Engineer: The surface in question is a patch of helices and loops, with a little strand, on the USG-1 protein homolog of Azotobacter vinelandii.

The target is: MSPAIDIAIVGATGTVGAAIVEILEERDFPVGQLHLLASPASAGKSVSFKGRNLRVKSIEAFDFAQVRLVFFAAGQAVTRQYASQARAAGCMLVDLSGALPLQQAPRVVAEVNPQVLEKLEAPCQVTSPASQVVALALALAPLRPLVRWRHLGVTACLPVSSLGREGVAELARQTTELLNGRPPKPRFFDRQIAFNLLGRVGDSDTAGHTGLERRLVEESRQVLDAPELKISVTCLMAPVFFGDSLSLAVQASQAIDPSAVRAALERAPGLELIEPDDCPTVIGDAVGQDVAYVGRVRTGVDDACELDLWIASDNVRKGSALNAVQLAELLIKQGR

The starting 97-residue minibinder is: SEDQVLELFYKAMRIWFLALELMEQGDKEGAIKKLEEAKKIFEEIKRLNPDDPEIKELVKKIDELIEEVKRGDPNALEKVKELLEELFRILYELEES

Here is the predicted structure of the unmutated complex.
Amino acid sequence: MSPAIDIAIVGATGTVGAAIVEILEERDFPVGQLHLLASPASAGKSVSFKGRNLRVKSIEAFDFAQVRLVFFAAGQAVTRQYASQARAAGCMLVDLSGALPLQQAPRVVAEVNPQVLEKLEAPCQVTSPASQVVALALALAPLRPLVRWRHLGVTACLPVSSLGREGVAELARQTTELLNGRPPKPRFFDRQIAFNLLGRVGDSDTAGHTGLERRLVEESRQVLDAPELKISVTCLMAPVFFGDSLSLAVQASQAIDPSAVRAALERAPGLELIEPDDCPTVIGDAVGQDVAYVGRVRTGVDDACELDLWIASDNVRKGSALNAVQLAELLIKQGR
Amino acid sequence: SEDQVLELFYKAMRIWFLALELMEQGDKEGAIKKLEEAKKIFEEIKRLNPDDPEIKELVKKIDELIEEVKRGDPNALEKVKELLEELFRILYELEES
């Protein structure tokens, strides 16, 4: 039994932060004192943990010397503002925002590159990567020994929950407006998202890529240990509340054996391979599950060196909170 | 507070999607557990909004729906989907105020 560890969760009132609390309880993580932190506007709320009501505190007043482990489950600005304080206090950090540099806080998916944690200098800093990277890495890592990759094409269909509560609220609002025969009034998005697709998530840079698209490239290379892999990413916003859906196209140097691919996926940890005549969906399969679902595994129409597949994954649980808790579990097992 | 009610509502909606998933997989018992879990959250929302007749009616519909699922009513899945639309409408009204 690992000794109990005092923990802070930054962003505890957000969807991901709340999921971390739930997963810590479900997995019987050796939690000592649990400190739930949020903005001053969210402070004072109650959250249940193991039959007790915990009060959410303002992060501004918090002394990180009280805890050994911090989950950063808020936005990048919050991580940038408070991570140095937490590190200076000797805390292990598990960041979910991606604000910390790749070299300082490497991106780790528990089932893919856990050995990275063994090399971290104390106090350890690690990042749970973007939920889309968690999903694609779970599917692609088992395939690394089978094929030599040249290119990875990714189309990621993001749920509005990936933008937090305001995204969820806006999809709900617009849906209600349309169902009541009223024109939708976009507030959070710059246009209608209900019954629509938005082919860009966030602002583009001068070369036309969004920050999230660049993040998926950088994080995928690190997690897959493929710094030379060329990756093309399009992130779109789908009118879906929860769950990532991804189309992956892998270009290899040699012909791909679909039987070998399916056999590797069947054995892959953190992954469920769907029947060949079916396709996983976020509502039907993935949301609420601790595995990512993969299906539609086939070679290209005219190219035996191309592999195409589809992933559905819970962006909140497996793609975010669960991976983060798994990283913390691995760190504790190492005596860190 | 209004923020606390909204957070509970979002959590309940996520659980409602989980129940839909379980029903489509044919896992009736799992779906019932998730619907009961969501009901507990809506009861808390009702407690925080005791004078809102729409929230009170919502909780009654959820109770009735859970019993229909337990009985194996062939229309239960469709009713779970229909109530989801009503949840979206109520969420919109809560945010508007």
């Amino acid at each position: 039994m690992s000794p109990a560890i005092d923990i802070a969760i930054v962003g505890a009132t957000g969807t991901v932060g709340a999921a971390i609390v739930e997963i810590l309880e479900e997995r019987d993580f050796p939690v000592g004192q649990l400190h739930l932190l949020a903005s001053p506007a969210s402070a004072g709320k109650s959250v249940s943990f193991k039959g007790r009501n915990l009060r959410v505190k303002s992060i501004e007043a918090f002394d990180f010397a009280q805890v050994r482990l911090v989950f950063f489950a808020a936005g990048q600005a919050v991580t940038r503002q408070y991570a140095s304080q937490a590190r200076a206090a000797g805390c292990m950090l598990v960041d979910l925002s991606g604000a910390l540099p790749l070299q300082q806080a490497p991106r780790v998916v528990a089932e893919v590159n856990p050995q990275v944690l063994e090399k971290l200098e104390a106090p350890c800093q690690v990042t749970s990567p973007a939920s889309q990277v968690v999903a694609l890495a779970l599917a692609l890592a088992p395939l690394r020994p089978l094929v030599r990759w040249r290119h990875l094409g990714v189309t990621a269909c993001l749920p509005v929950s990936s933008l937090g509560r305001e995204g969820v609220a806006e999809l709900a609002r617009q849906t209600t407006e349309l169902l009541n025969g009223r024109p939708p009034k976009p507030r959070f998005f710059d246009r209608q998202i209900a019954f629509n697709l938005l082919g860009r998530v966030g602002d583009s840079d001068t070369a036309g890529h969004t920050g999230l698209e660049r993040r998926l490239v950088e994080e995928s290379r690190q997690v897959l240990d493929a710094p030379e892999l060329k990756i093309s990413v399009t992130c779109l916003m789908a009118p879906v509340f929860f769950g990532d859906s991804l189309s992956l196209a892998v270009q290899a140097s040699q012909a791909i054996d679909p039987s070998a691919v399916r056999a590797a996926l069947e054995r892959a940890p953190g992954l469920e391979l769907i029947e060949p005549d079916d396709c996983p969906t976020v509502i039907g399969d993935a949301v609420g599950q601790d595995v990512a679902y993969v299906g539609r595994v086939r070679t290209g129409v005219d190219d035996a060196c191309e592999l195409d597949l589809w992933i559905a994954s819970d962006n909140v649980r497996k793609g975010s909170a669960l991976n983060a808790v798994q990283l913390a579990e691995l760190l504790i097992k190492q005596g860190r | 507070s209004e923020d606390q009610v909204l957070e509970l509502f979002y959590k309940a909606m996520r659980i409602w999607f989980l129940a839909l998933e379980l029903m489509e997989q044919g896992d009736k018992e799992g779906a019932i557990k998730k619907l009961e879990e969501a009901k507990k959250i809506f009861e808390e929302i009702k407690r925080l909004n005791p004078d809102d007749p729409e929230i009170k009616e919502l909780v009654k519909k959820i109770d009735e729906l859970i019993e229909e699922v337990k009985r194996g009513d062939p229309n239960a899945l469709e009713k779970v989907k229909e109530l989801l639309e009503e949840l979206f409408r109520i969420l919109y009204e809560l945010e508007e105020s």

Analyst: That patch mixes charged side chains, hydrophobic ones and exposed backbone. The starting design, our first incumbent, has no reliable predicted placement on it. All structures and outcomes here are computed and would need confirming by experiment.

Engineer: So if the first round introduces Leu6 to Trp, Glu37 to Arg and Glu95 to Met into the binder, does binding go down?

Analyst: No, the prediction stays equally poor. These replacements, in helices 1, 2 and 4 respectively, yield no dependable pose.

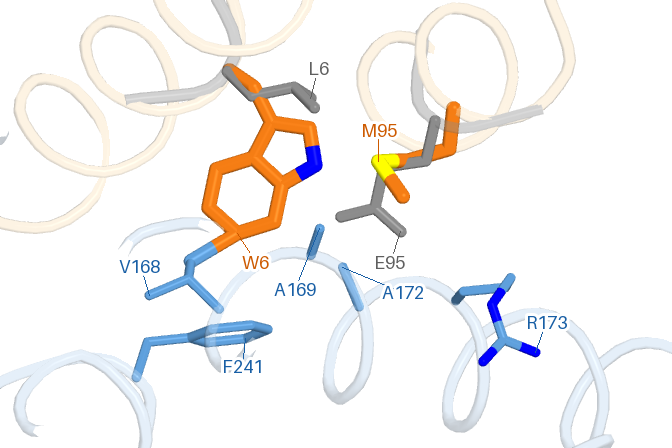
Leu6 to Trp and Glu95 to Met, with the old binder overlaid on the new pose, show old side chains in gray, new in orange, and target residues including Val168, Arg173 and Phe241 in blue. Only one of the repeated predictions is pictured each time, with dashes for its possible hydrogen bonds; the text follows the consensus of the predictions, so the two can differ.

Engineer: Describe how a variant with Phe9 to Leu, Glu21 to Arg, Lys81 to Glu and Glu95 to Met compares with the incumbent.

Analyst: It is predicted to bind just as poorly. With helices 1 and 4 altered, its placement remains uncertain.

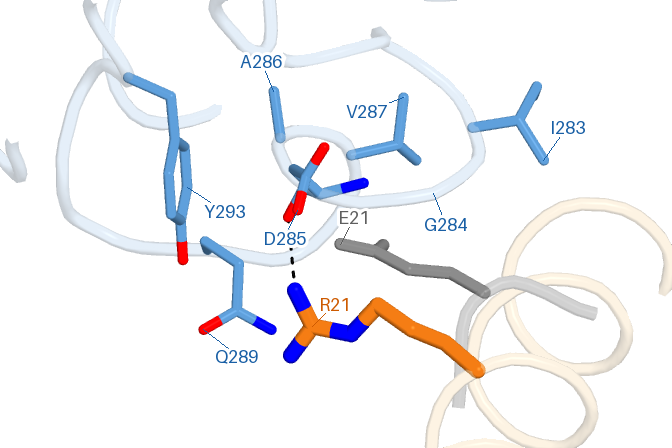
Glu21 to Arg is shown with target residues Ile283 to Val287 and Gln289.

Engineer: How would Leu6 to Met change engagement?

Analyst: Predicted engagement is unchanged. A more flexible hydrophobic side chain in helix 1 doesn't settle the pose.

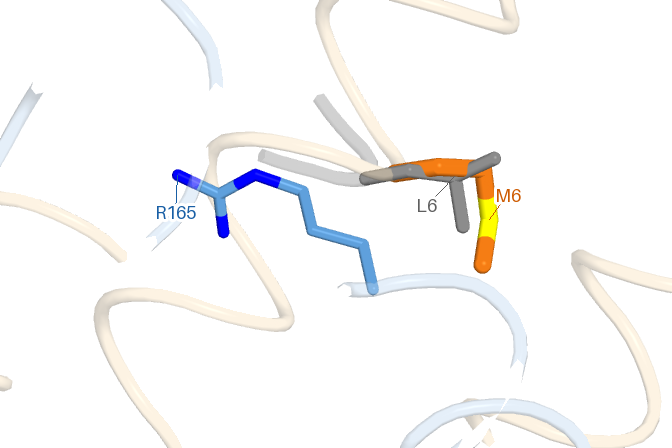
Leu6 to Met appears with the target's Arg165.

Engineer: If I introduce Gln25 to Arg, Glu37 to Arg and Arg89 to Glu, does binding drop?

Analyst: No, it is expected to stay equally weak. Redistributing charge over helices 1, 2 and 4 gives no trustworthy interface.

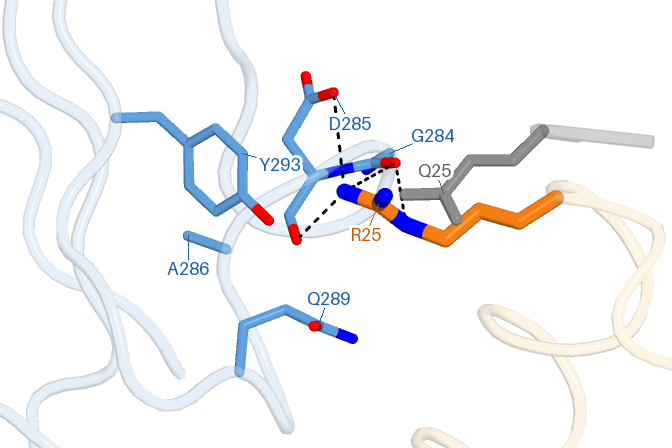
Gln25 to Arg is drawn with target Gly284, Asp285 and Gln289.

Engineer: How does Glu21 to Arg compare on its own?

Analyst: Modelled binding is just as poor. This charge reversal in helix 1 produces no clear pose, and the starting design remains the incumbent.

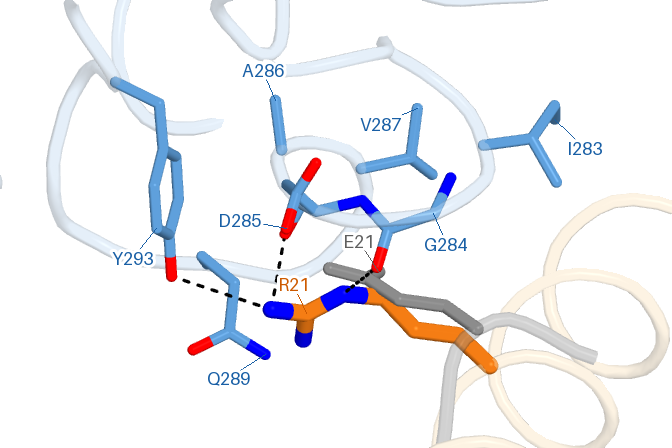
Glu21 to Arg appears with target Asp285, Val287 and Gln289.

Engineer: What would Met13 to Leu, Leu18 to Ile, Glu21 to Arg, Glu24 to Arg and Glu95 to Met do to engagement?

Analyst: They greatly strengthen predicted engagement, and all carry forward. Helix 1 now docks. Leu13 rests against target Phe241 and Phe242, and Ile18 against target Val287 and Gly288. Arg21 lies along the same target loop, hydrogen-bonding to the backbone of Asp285 and Val287, plausibly because arginine offers donors that glutamate lacks. Arg24 has no lasting contact, and Met95 in helix 4 only grazes target Arg173. Arg21 alone was insufficient, so the credit belongs to the combination.

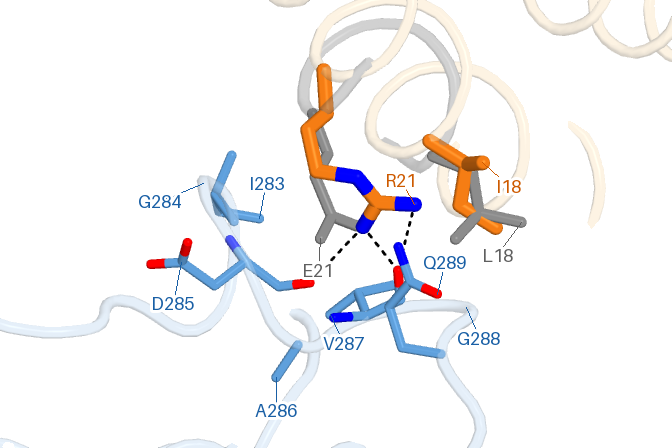
Glu21 to Arg and Leu18 to Ile are shown with target residues Ile283 through Gln289.

Engineer: If the next round introduces Tyr10 to Asn, does binding go down?

Analyst: Yes, predicted binding drops. In helix 1, Tyr10 nestles among target Thr15, Arg165, Val168 and Phe242. Asparagine hydrogen-bonds to Thr15 but loses Phe242, suggesting that a small polar group cannot replace the ring's packing. Tyrosine stays.

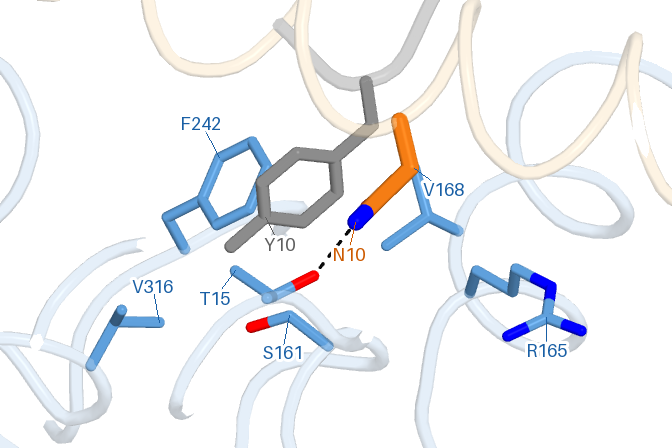
Tyr10 to Asn is drawn with target Thr15, Arg165, Val168 and Phe242.

Engineer: Describe binding with Glu85 to Trp and Leu91 to Phe.

Analyst: It is predicted to be tighter, making this the incumbent. Both sit in helix 4. Trp85 reaches target Leu179, where glutamate had no stable partner, while Phe91 keeps leucine's contact with target Ala169 and adds Ala172. The rings probably bury more hydrophobic surface, though neither is tested alone.

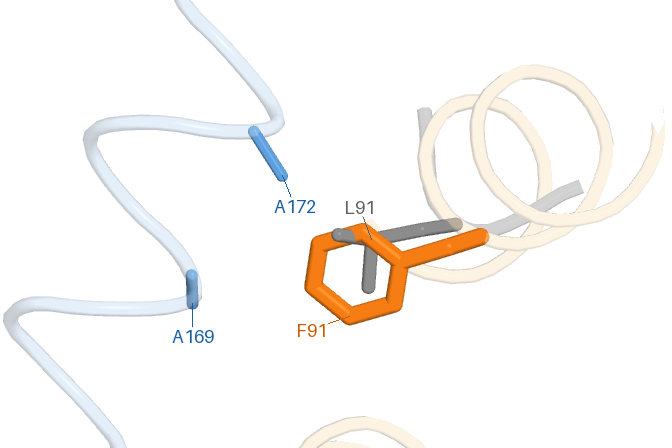
Leu91 to Phe appears with target Ala169 and Ala172.

Engineer: How would Ala12 to Phe change engagement?

Analyst: Computed engagement is about the same. Neither side chain at this helix 1 position holds a target contact, and alanine stays.

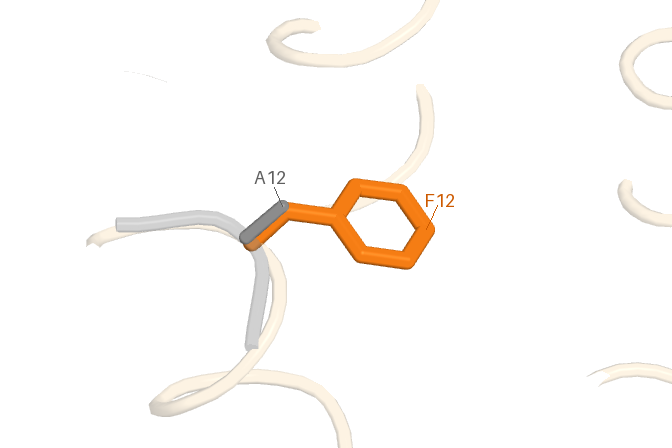
Ala12 to Phe is shown with no target residue close enough to draw.

Engineer: With Trp85 to Tyr and Met95 to Glu, does binding fall?

Analyst: No, it holds roughly steady in the prediction. Glu95 forms a salt bridge with target Arg173, which methionine cannot, but Tyr85 gives up target Leu179 and merely brushes Asn180. Gain and loss may cancel, and neither replacement is kept.

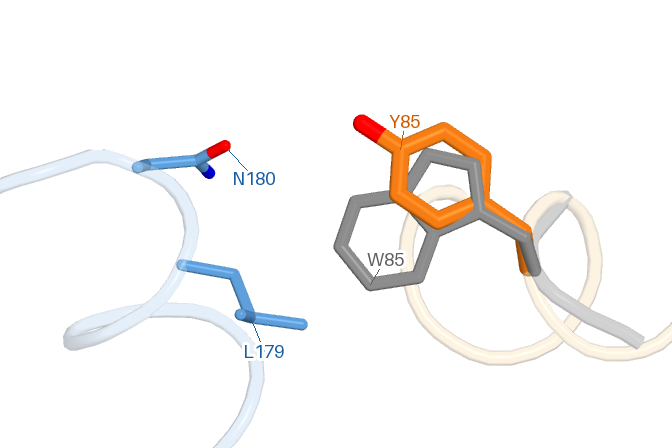
Trp85 to Tyr is drawn with target Leu179 and Asn180.

Engineer: How does a variant with Asp3 to Val and Ile18 to Leu compare?

Analyst: It is predicted to bind far more weakly and is discarded. These helix 1 replacements leave no reliable pose. Asp3 had no persistent contact, whereas Ile18 sat against target Val287 and Gly288. Isoleucine's branching may suit that loop, but an effect of Val3 cannot be excluded.

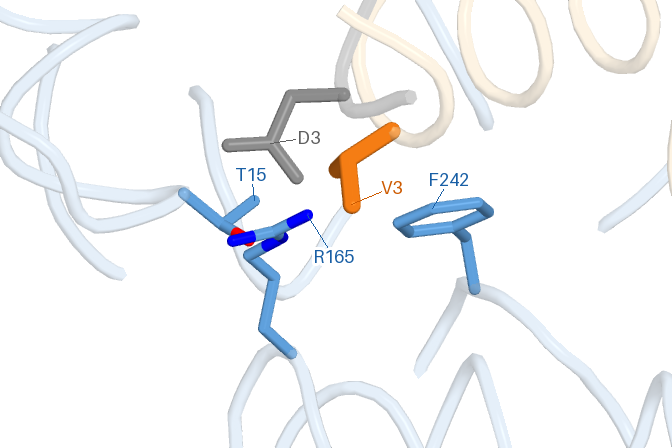
Asp3 to Val, with the old binder overlaid on the new pose, appears with target Thr15, Arg165 and Phe242.

Engineer: What would Leu20 to Phe and Met95 to Glu do to engagement?

Analyst: They leave modelled engagement about the same, so the incumbent stands. Position 20 in helix 1 has no firm contact either way. Glu95 again pairs with target Arg173, while binder Phe91 loses target Ala172.

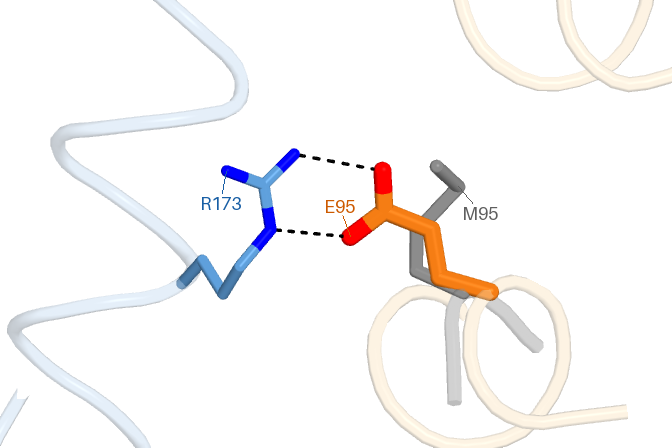
Met95 to Glu is shown with target Arg173.

Engineer: If I combine Arg24 to Met with Met95 to Glu, does binding go down?

Analyst: No, predicted binding rises slightly, and both carry forward. Arg24 skimmed target Ile283, and Met24 skims Gly284 too. Binder Gln25 gains a hydrogen bond to that glycine's backbone, and Glu95 bridges to target Arg173. That bridge brought no net gain in earlier rounds, so an uncharged side chain beside the loop may be helping.

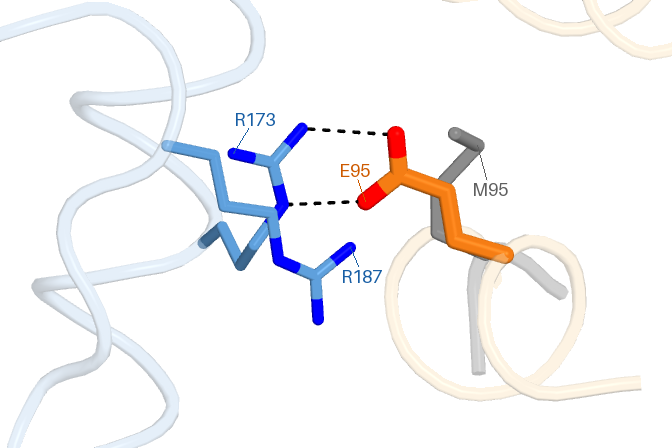
Met95 to Glu appears with target Arg173 and Arg187.

Engineer: Describe Leu6 to Met against this incumbent.

Analyst: Expected binding is much the same. Methionine lies more fully against target Arg165, Glu166 and Ala169 than leucine does, without evident benefit. Leucine stays.

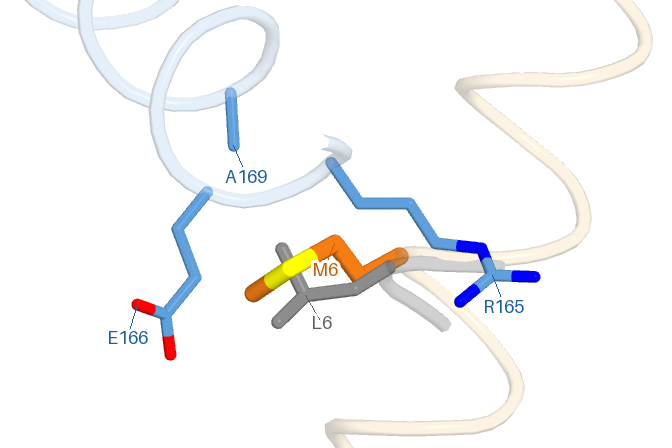
Leu6 to Met is drawn with target Arg165, Glu166 and Ala169.

Engineer: How would Leu6 to Met, Leu20 to Phe and Arg89 to Glu together change engagement?

Analyst: Predicted engagement hardly moves, and none is kept. Met6 packs as in the previous round, and Glu89 trades a faint touch on target Thr176 for a hydrogen bond to Asn180. Position 20 loses its light contact with target Ile283, and binder Gln25 its backbone bond, perhaps offsetting those gains.

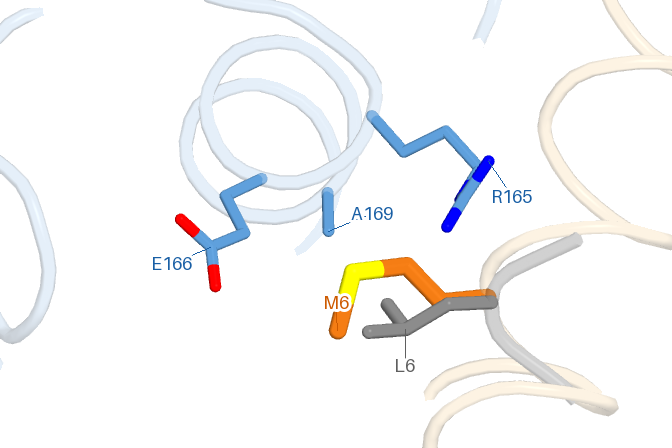
Leu6 to Met appears beside target Arg165, Glu166 and Ala169.

Engineer: If I introduce Gln25 to Leu, does binding drop?

Analyst: Yes, it drops in the prediction, so glutamine stays. Leucine's side chain cannot hydrogen-bond to target Gly284. Binder Ile18 and Arg21 also lose their respective packing and hydrogen bond with target Val287, although Arg21 finds other partners. Gln25 may help align helix 1 with the loop.

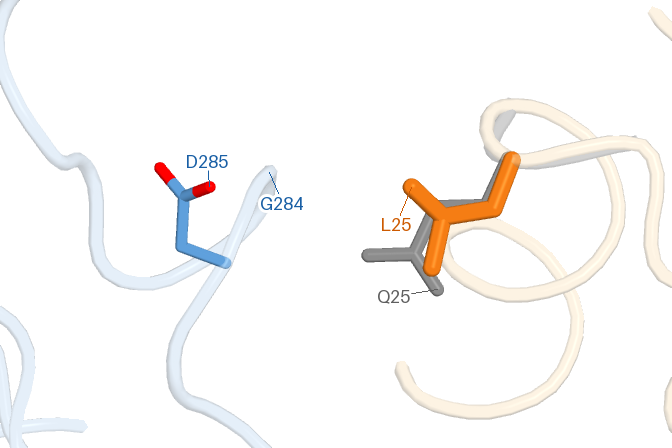
Gln25 to Leu is shown with target Gly284 and Asp285.

Engineer: How does a variant with Glu7 to Met and Met24 to Arg compare?

Analyst: It is predicted to bind much like the incumbent, which stays. In helix 1, Met7 keeps glutamate's contact with target Arg165 and adds Thr15, while binder positions 24 and 25 lose target Gly284. These effects may balance.

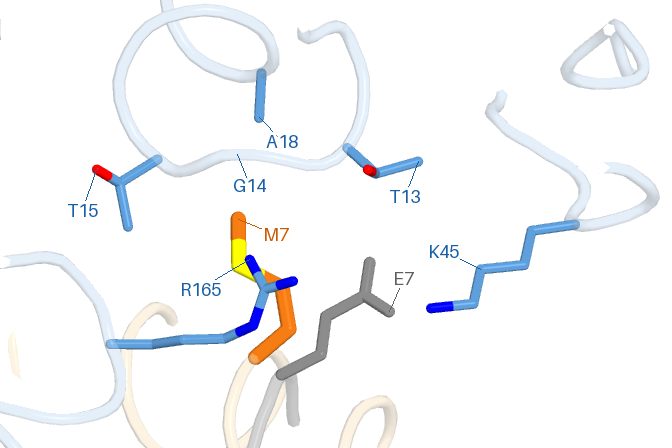
Glu7 to Met is drawn with target Thr15, Lys45 and Arg165.

Engineer: What would Ala12 to Phe, Ile45 to Phe and Asp51 to Ser do to engagement?

Analyst: They strengthen predicted engagement and are kept. These positions, in helix 1, helix 2 and a loop, hold no target contact before or after, so direct contacts don't explain it. Binder Leu20 and Met24 now settle against target Ile283 and Gly284, possibly through internal repacking. Phe12 alone made little difference earlier, and no single replacement can be credited.

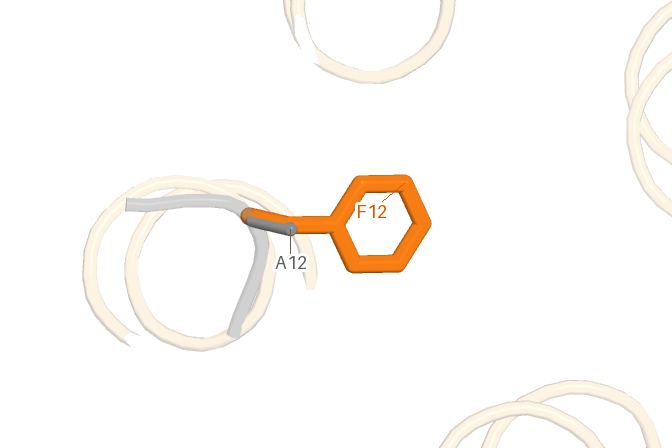
Ala12 to Phe appears with no target residue near enough to show.

Engineer: Which design is best overall?

Analyst: This last incumbent, predicted to bind far better than the start. It carries Phe12, Leu13, Ile18, Arg21, Met24, Phe45, Ser51, Trp85, Phe91 and Glu95.

Its sequence is: SEDQVLELFYKFLRIWFIALRLMMQGDKEGAIKKLEEAKKIFEEFKRLNPSDPEIKELVKKIDELIEEVKRGDPNALEKVKELLWELFRIFYELEES

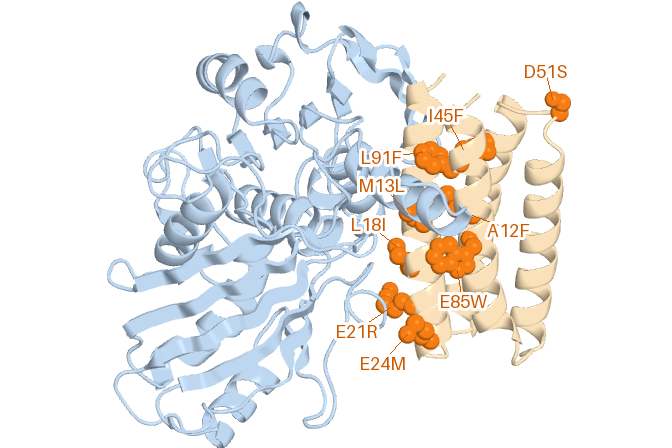
The final complex shows the target in pale blue and the binder in pale orange, with side chains that differ from the start as orange spheres.

Engineer: What does this target want from a binder?

Analyst: The predictions favor hydrophobic cover for target Phe241 and Phe242, supplied by binder Tyr10, Leu13, Phe17 and Phe88. Along the target loop from Ile283 to Gln289, they favor packing from binder Ile18, Leu20 and Met24, with Arg21 and Gln25 hydrogen-bonding to its backbone. On helix 4, they favor aromatic Trp85, Phe91 and Tyr92 against the target helix spanning Ala169 to Leu179. Binder Glu7 and Arg14 add salt bridges to target Lys45 and Asp314.

They argue against shrinking Tyr10 to asparagine, replacing Gln25 with leucine, or pairing Leu18 with Val3. Extra contacts at binder positions 6 and 95 bring no clear predicted gain, while positions away from the interface can still matter.